# Two helices on an HTH asnC-type domain: a design run, mutation by mutation

The target is an HTH asnC-type domain-containing protein from Candidatus Woesearchaeota.

Target: MKLNERDIQLVRELRTNSRKSIALISRELGIPVSTIFDRISQMEGPVIKRYATLLDFSKMGYLLRVCYMIKSSESAKDELKDFLLMYPRTNTLMRINNGFDFYAEMVFRSMSEMEDFQERLKEQGAVAAEGHYILSEIKQEAFLSKEQTSP

Starting binder, the first reference: DFALRQQLRGKRELIEVHEERLERVAAELAAIEADDDDDPDDRRRSAAFRREEIAFLRRAIAEQRRYLRRKAAAAGLSPSDSQ

Folding the sequences together gives this model.
Amino acid sequence: MKLNERDIQLVRELRTNSRKSIALISRELGIPVSTIFDRISQMEGPVIKRYATLLDFSKMGYLLRVCYMIKSSESAKDELKDFLLMYPRTNTLMRINNGFDFYAEMVFRSMSEMEDFQERLKEQGAVAAEGHYILSEIKQEAFLSKEQTSP
Amino acid sequence: DFALRQQLRGKRELIEVHEERLERVAAELAAIEADDDDDPDDRRRSAAFRREEIAFLRRAIAEQRRYLRRKAAAAGLSPSDSQ
Repeated sequence: MKLNERDIQLVRELRTNSRKSIALISRELGIPVSTIFDRISQMEGPVIKRYATLLDFSKMGYLLRVCYMIKSSESAKDELKDFLLMYPRTNTLMRINNGFDFYAEMVFRSMSEMEDFQERLKEQGAVAAEGHYILSEIKQEAFLSKEQTSP
Repeated sequence: DFALRQQLRGKRELIEVHEERLERVAAELAAIEADDDDDPDDRRRSAAFRREEIAFLRRAIAEQRRYLRRKAAAAGLSPSDSQ
């Protein structure tokens, strides 16, 4: 799908706030409302994967966010992947390289819950797990939004 | 041992972040209660939300500190090692 300059401006609006009224976007960009609806519809699937909200998990009682780089034994890689995929606290799961097999962002309510997960990782065939607490969120989902400052 | 001390320091650092959040929410509450220009019903609802978050954060931090002390004690380290 080819995106022109106006399509990129529309993407920036959606990346910043997808609940912004189409009428307001139409006035600001100089694009007819019907054209905006048509372009969004055309982008859903090829470019727009889904709509989701960004949440402050701490306000929902999830005070621990931890990024793990995980190395699996070769025989357990698929089973470990399935375990991570199905684990209720997994927010993000990615395949990575350079000494590790998975990157997982986990969200926990307590340190005890986190430690239970770490024990389960060992049981599921993780031979190494490097965990890093996320202490603060400085920038999230900012690429191609108005929050992203261009030089 | 050095590795264990590093893990305890990591947990203490996280607790400090939660304590800083508590301070920020308390400051937000104070600002809400001092703002005479807001609709009184909106002010009351906003303040109540902050009071609930403060109570939650206090309970959570206390639990996290107890957890840290138990882990330090189980490892044979004094509570001062968790600073």

The structures and effects described here are computed by a prediction model, not measured, and real binding may differ.

## Helix 2 beside K59, G61 and L63

Q: The binder's R21 forms a salt bridge with target D56, and E53 forms one with K59. F56 packs against G61 and L63, and L57 against L63. What happens with R21D/E53L/F56V/L57F?

A: The variant ranks far lower, so the reference stays. The model offers no interface it trusts, leaving no new contacts to read. A likely factor is charge: R21D puts an acid near D56, and E53L gives up the partner of K59.

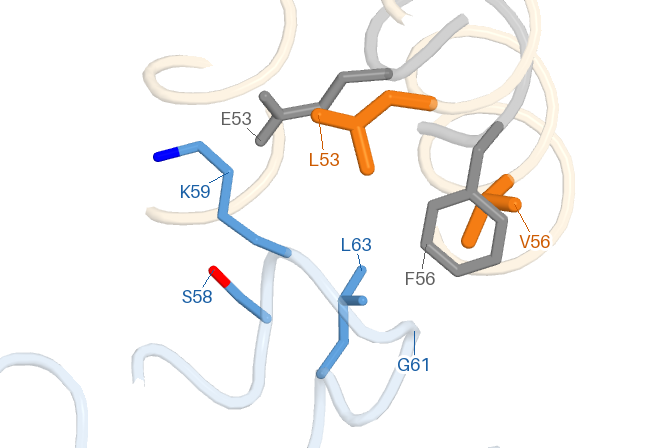
Binder mutations F56V and E53L near target residues S58, K59, G61 and L63, with the old side chains in gray, the new ones in orange and the target in blue. Dashes in these pictures mark polar contacts in a single prediction; some don't hold up in repeat predictions, and the text doesn't count them.

Q: H18 on helix 1 hydrogen-bonds to the backbone of target L63 and packs on its side chain, while F56 covers G61 and L63. What does H18L/F56R do?

A: It is predicted to bind more weakly, and the reference is unchanged. Again there is no reliable interface to inspect. Leucine cannot replace the side-chain hydrogen bond of H18, which may matter, though F56R changed at the same time.

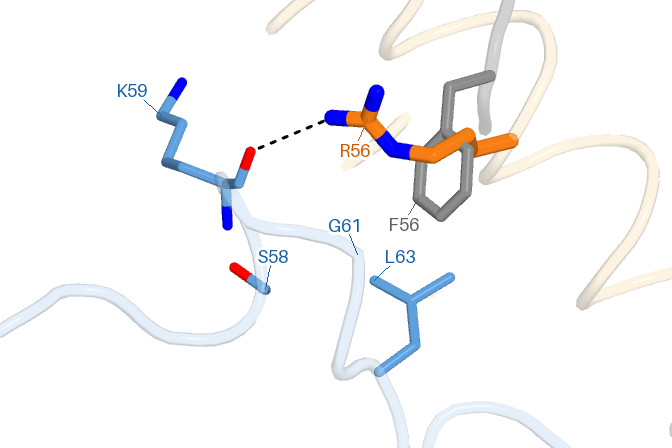
Binder mutation F56R beside target residues S58, K59, G61 and L63.

Q: K11 touches M111 and Y133 and pairs with the acid E115. How does K11L fare alongside H18Q and F56Y, at the two positions just tried?

A: This variant ranks higher and becomes the reference. L11 still packs on M111 and Y133, Q18 keeps the hydrogen bond to L63's backbone, and Y56 now lies against K59, M60 and G61. The salt bridge to E115 is gone, but leucine probably suits the greasy side of M111 and Y133. The three mutations arrive together, so none earns the credit alone.

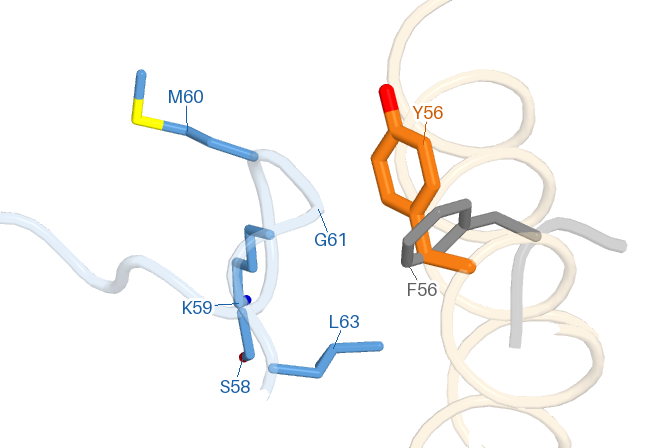
Binder mutation F56Y with target residues S58, K59, M60, G61 and L63.

Q: Q18 hydrogen-bonds to L63's backbone, and A60 on helix 2 packs on L63's side chain. What follows from Q18I/A60V?

A: The pair is predicted to destabilize the complex, and the reference holds. V60 still meets L63, but I18 has no steady contact, and R21 loses its salt bridge with D56. The likeliest cost is the hydrogen bond that isoleucine cannot make.

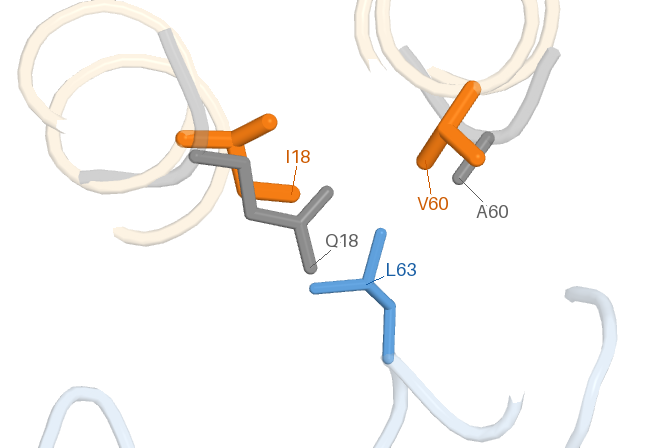
Binder mutations A60V and Q18I around target residue L63.

## Helix 2 from K59 to E115

Q: E53 now packs on K59, L57 on L63, and Y67 on M111 and E115, with a hydrogen bond to E115. Can E53H/L57M/Y67Q take over?

A: The variant ranks far lower and is dropped, with no dependable contacts predicted. Glutamine could still hydrogen-bond but lacks tyrosine's aromatic ring, a plausible loss beside M111. The other two mutations may share the blame.

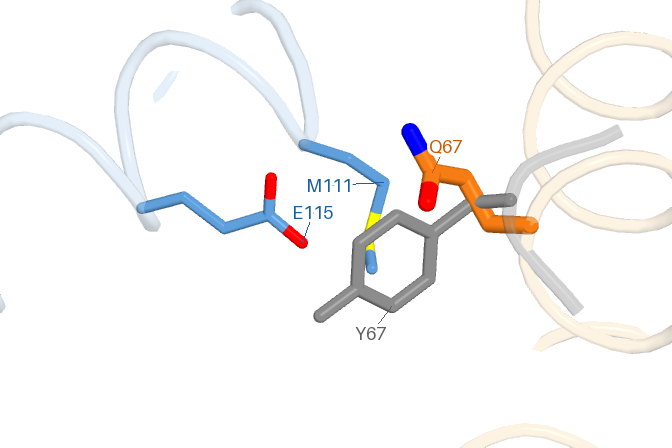
Binder mutation Y67Q near target residues M111 and E115.

Q: L11 packs on M111 and Y133, and L14 on Y133 and L135. E63 touches S110 and M111 and hydrogen-bonds to the backbone of M111 and S112, while Y67 reaches M111 and E115. What does L11N/L14R/E63D/Y67M do?

A: It is predicted to bind much more weakly, so the reference remains. No interface is placed with confidence. Polar N11 and charged R14 probably sit poorly against Y133 and L135, but this round cannot separate the four effects.

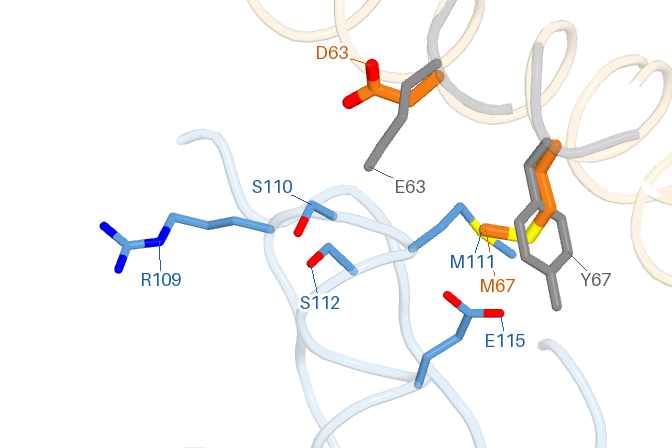
Binder mutations E63D and Y67M, laid onto the earlier design's pose, near target residues R109, S110, M111, S112 and E115.

Q: Y56 rests on K59, M60 and G61, while A75 has no steady target contact. Does Y56R/A75S matter?

A: Hardly: the variant ranks level with the reference, which is kept. R56 hydrogen-bonds to K59's backbone, and S75 still touches nothing steadily. The new hydrogen bond may offset the lost aromatic packing.

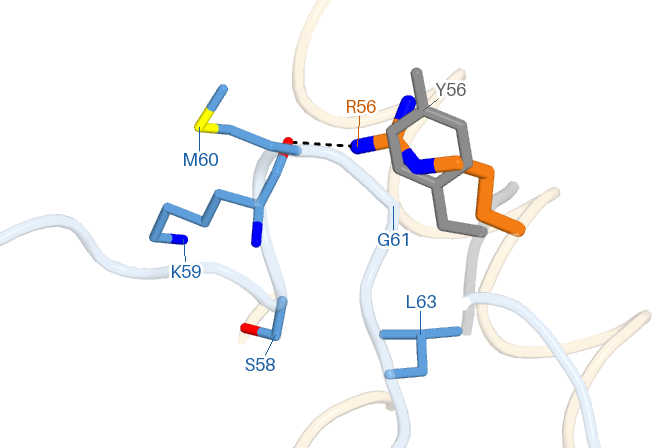
Binder mutation Y56R beside target residues S58, K59, M60, G61 and L63.

Q: L14 packs on Y133 and L135, and Y67 on M111 and E115, with a hydrogen bond to E115. What if they become L14I/Y67K?

A: The complex is predicted to be less stable, and the reference stands. Locally the contacts look sound: I14 adds L64, and K67 forms a salt bridge with E115. Elsewhere, L11 loses Y133, A60 loses L63 and E63 loses S110. Those losses may outweigh the gains, with tyrosine's ring also missing.

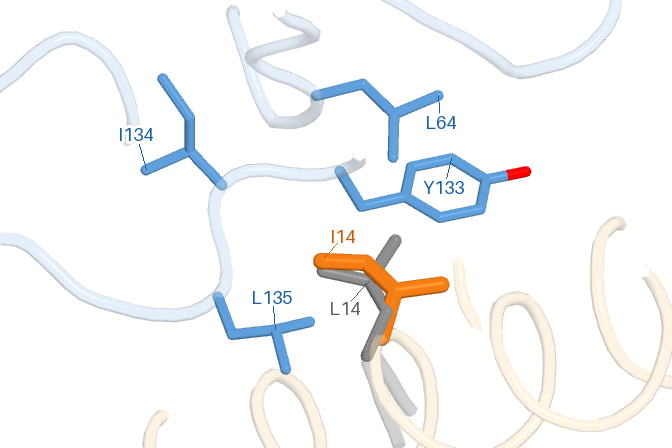
Binder mutation L14I facing target residues L64, Y133, I134 and L135.

## The M111 side, S58 and the edges

Q: E63 packs on S110 and M111 and hydrogen-bonds to the backbone of M111 and S112, and Q64 packs on M111. How does E63D/Q64H compare?

A: It ranks higher, and both mutations are carried forward. D63 keeps its packing and the hydrogen bond to M111's backbone, though not the one to S112. H64 touches L64 as well as M111, and Y67 gains M114, while L11 lets go of M111. The histidine ring may offer these greasy residues a better surface than glutamine.

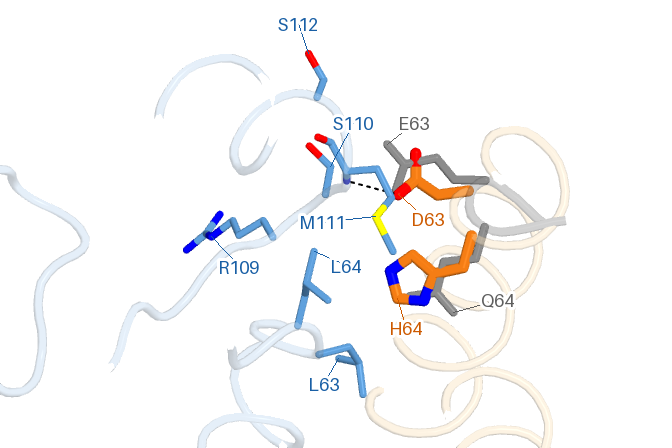
Binder mutations E63D and Q64H with target residues L63, L64, R109, S110, M111 and S112.

Q: G10 only grazes Y133. E53 packs on K59 but sits near the like-charged D56, and A30 and R59 have no steady target contact. What does G10A/A30R/E53H/R59A bring?

A: The variant is predicted to bind more tightly and becomes the reference. A10 now packs on Y133, and H53 hydrogen-bonds to S58 while still covering K59. R30 and A59 remain without steady contacts. Removing an acid near D56 is one likely benefit, but the round does not isolate it.

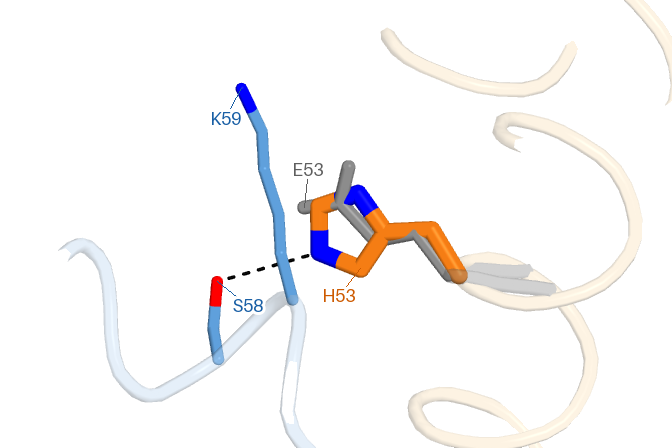
Binder mutation E53H near target residues S58 and K59.

Q: R21 now lies only lightly against S58, L63 and L135, while R70 forms a salt bridge with E115. What does R21M/R70I change?

A: Very little, as the two designs rank about equally and the reference is retained. M21 still brushes S58, and I70 has no steady contact. The contacts do not explain why losing a salt bridge costs so little; it may simply contribute little here.

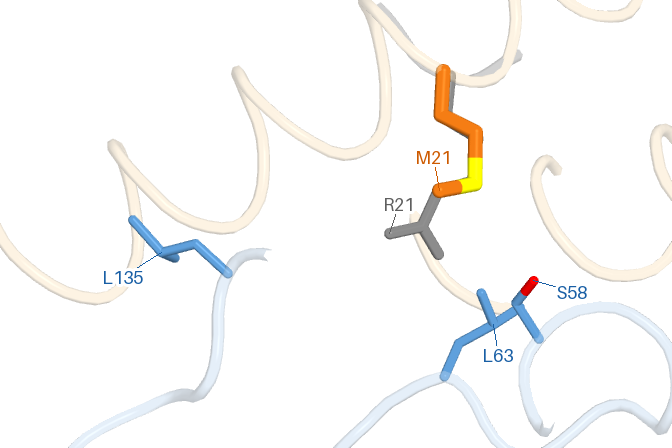
Binder mutation R21M near target residues S58, L63 and L135.

Q: R21 is tried again, together with D63, which packs on S110 and M111 and hydrogen-bonds to M111's backbone. What does R21K/D63L do?

A: It ranks far lower, so neither mutation is kept, and the model cannot settle on an interface. R21K preserves the charge, whereas D63L removes a side chain able to hydrogen-bond. That makes D63L the likelier problem, though not a proven one.

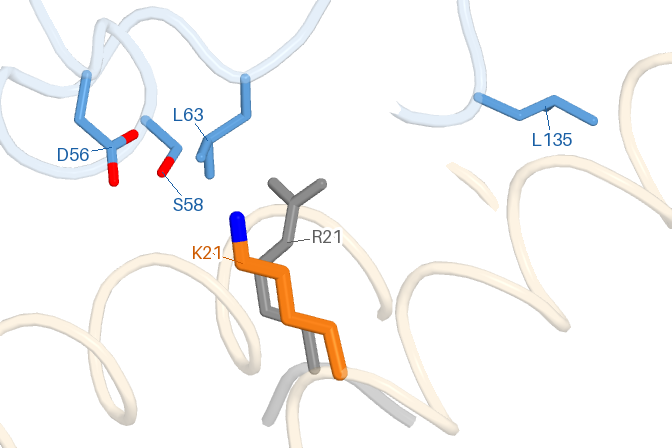
Binder mutation R21K near target residues D56, S58, L63 and L135.

## Helix 1 against Y133 and L135, with helix 2 alongside

Q: A10 packs on Y133, L14 on Y133 and L135, V17 on L135, and Y56 on K59, M60 and G61. What comes of A10T/L14A/V17I/Y56W?

A: The variant is predicted to destabilize the complex strongly, and the reference is untouched. No trustworthy contacts emerge. Alanine at 14 offers much less greasy surface to Y133 and L135, a possible cause among four.

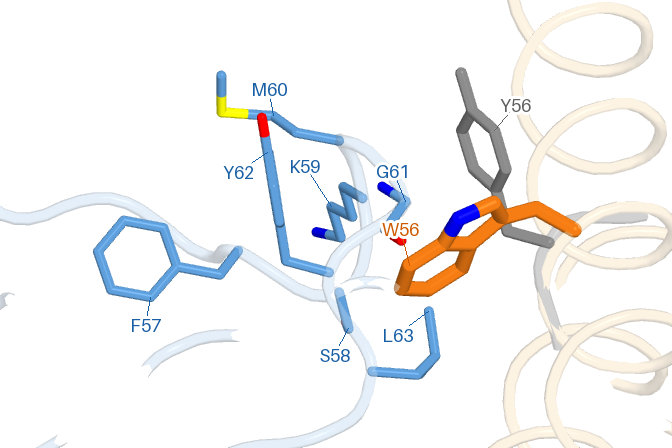
Binder mutation Y56W, laid onto the earlier design's pose, near target residues F57, S58, K59, M60, G61, Y62 and L63.

Q: A10 and L11 both pack on Y133, L57 on L63, and H64 on L64 and M111. How does A10P/L11I/L57P/H64Q perform?

A: Much worse in the ranking, so the reference stays. P10 and I11 still meet Y133, but P57 only skims L63 and Q64 loses L64. H53 also loses its hydrogen bond to S58, and Y56 its contact with M60. New contacts from F2 to L121, K122 and A126 do not make up for this. Prolines commonly disturb helices, a likely reason.

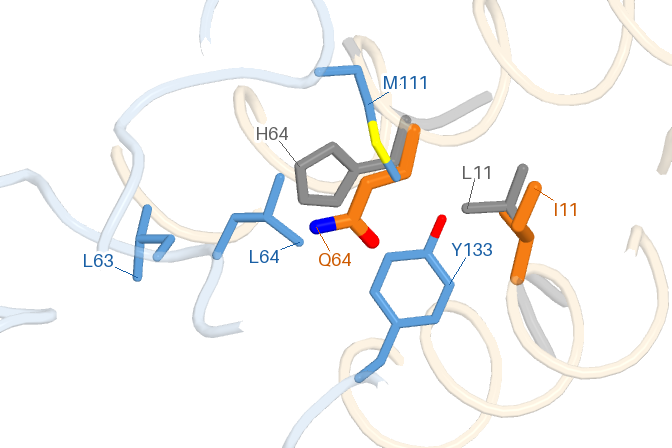
Binder mutations H64Q and L11I near target residues L63, L64, M111 and Y133.

Q: L14 packs on Y133 and L135, Y56 on K59, M60 and G61, A60 on L63, and Y67 on M111, M114 and E115. What does L14W/Y56I/A60V/Y67R do?

A: It is predicted to bind far more weakly and is set aside, with no credible interface. Two tyrosines lose their aromatic rings at once, which may be costly, but the bulkier W14 and V60 could contribute too.

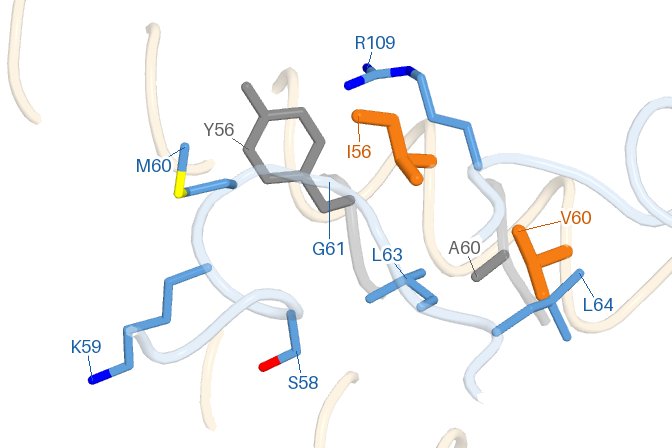
Binder mutations Y56I and A60V near target residues S58, K59, M60, G61, L63, L64 and R109.

Q: A10 packs on Y133, L14 on Y133 and L135, H53 on K59 with a hydrogen bond to S58, and Y56 on K59, M60 and G61. What about A10F/L14M/H53L/Y56A?

A: This one ranks far lower, and the reference survives. F10 and M14 keep their partners, and F49 gains K59. But L53 merely brushes S58 and K59, A56 just reaches L63, L57 loses L63 and H64 loses L64. Alanine is probably too small to do tyrosine's work at 56.

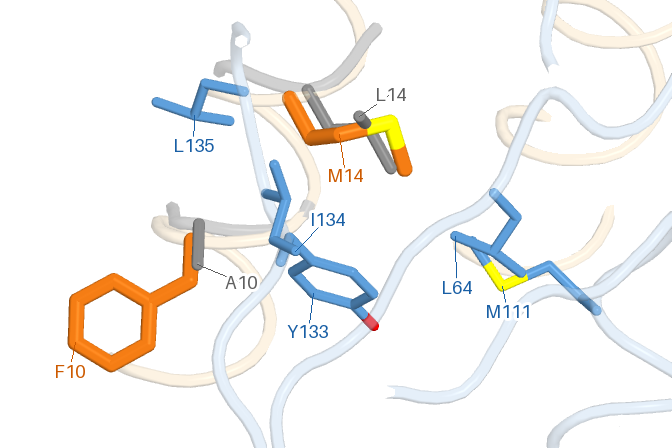
Binder mutations L14M and A10F facing target residues L64, M111, Y133, I134 and L135.

Q: V17 packs on L135 and L57 on L63. What does V17A/L57I do?

A: The pair ranks higher and becomes the reference. A17 still packs on L135, although I57 touches L63 only lightly. Q18 now packs on L63 and R21 on S58, while E13 loses L135. The smaller A17 may give its neighbors room, but the contacts do not settle which mutation helps.

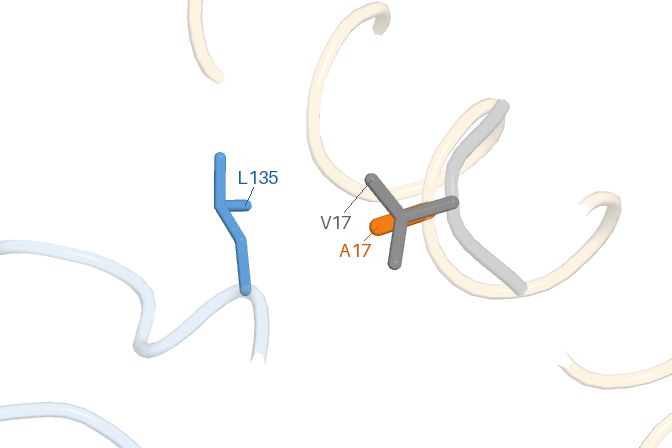
Binder mutation V17A beside target residue L135.

This last reference is the best design overall, and it ranks far higher than the starting one.

Final binder: DFALRQQLRALRELIEAQEERLERVAAELRAIEADDDDDPDDRRRSAAFRREHIAYIRAAIADHRRYLRRKAAAAGLSPSDSQ

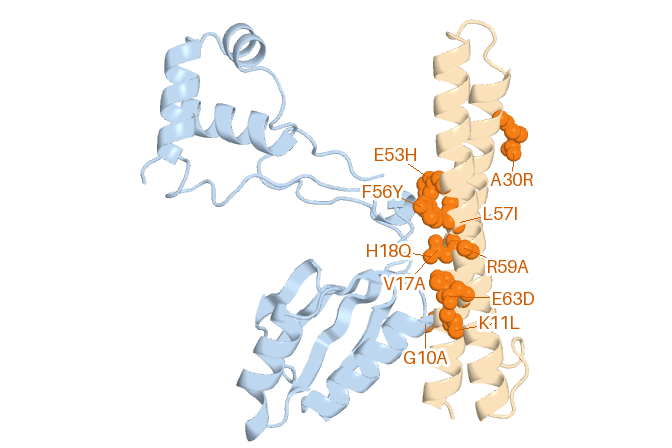
The whole final complex, with the target in pale blue, the binder in pale orange and the side chains that differ from the start as orange spheres.

## What this target wants from a binder

The predictions favor a greasy face on helix 1: leucine at 11 and 14, with small alanines at 10 and 17, against Y133 and L135. Position 18 wants a polar side chain that can hydrogen-bond to L63's backbone; histidine and glutamine both do so, while leucine and isoleucine appear only in lower-ranked variants.

On helix 2, tyrosine at 56 suits K59, M60 and G61. Arginine there matched it once, but smaller greasy residues came only with large losses. Position 53 favors histidine over leucine, 57 a greasy residue but not proline, and 60 a small alanine. Aspartate at 63 and histidine at 64 serve the M111 side, and tyrosine at 67 outlasted every replacement tried. Positions 21 and 70 look more forgiving, at least to the swap to methionine and isoleucine.

Best avoided are polar or charged residues at 11 and 14 facing Y133, acids near D56, and prolines within the helices. Most of these mutations were tested in groups, so each lesson is a leaning, not a rule.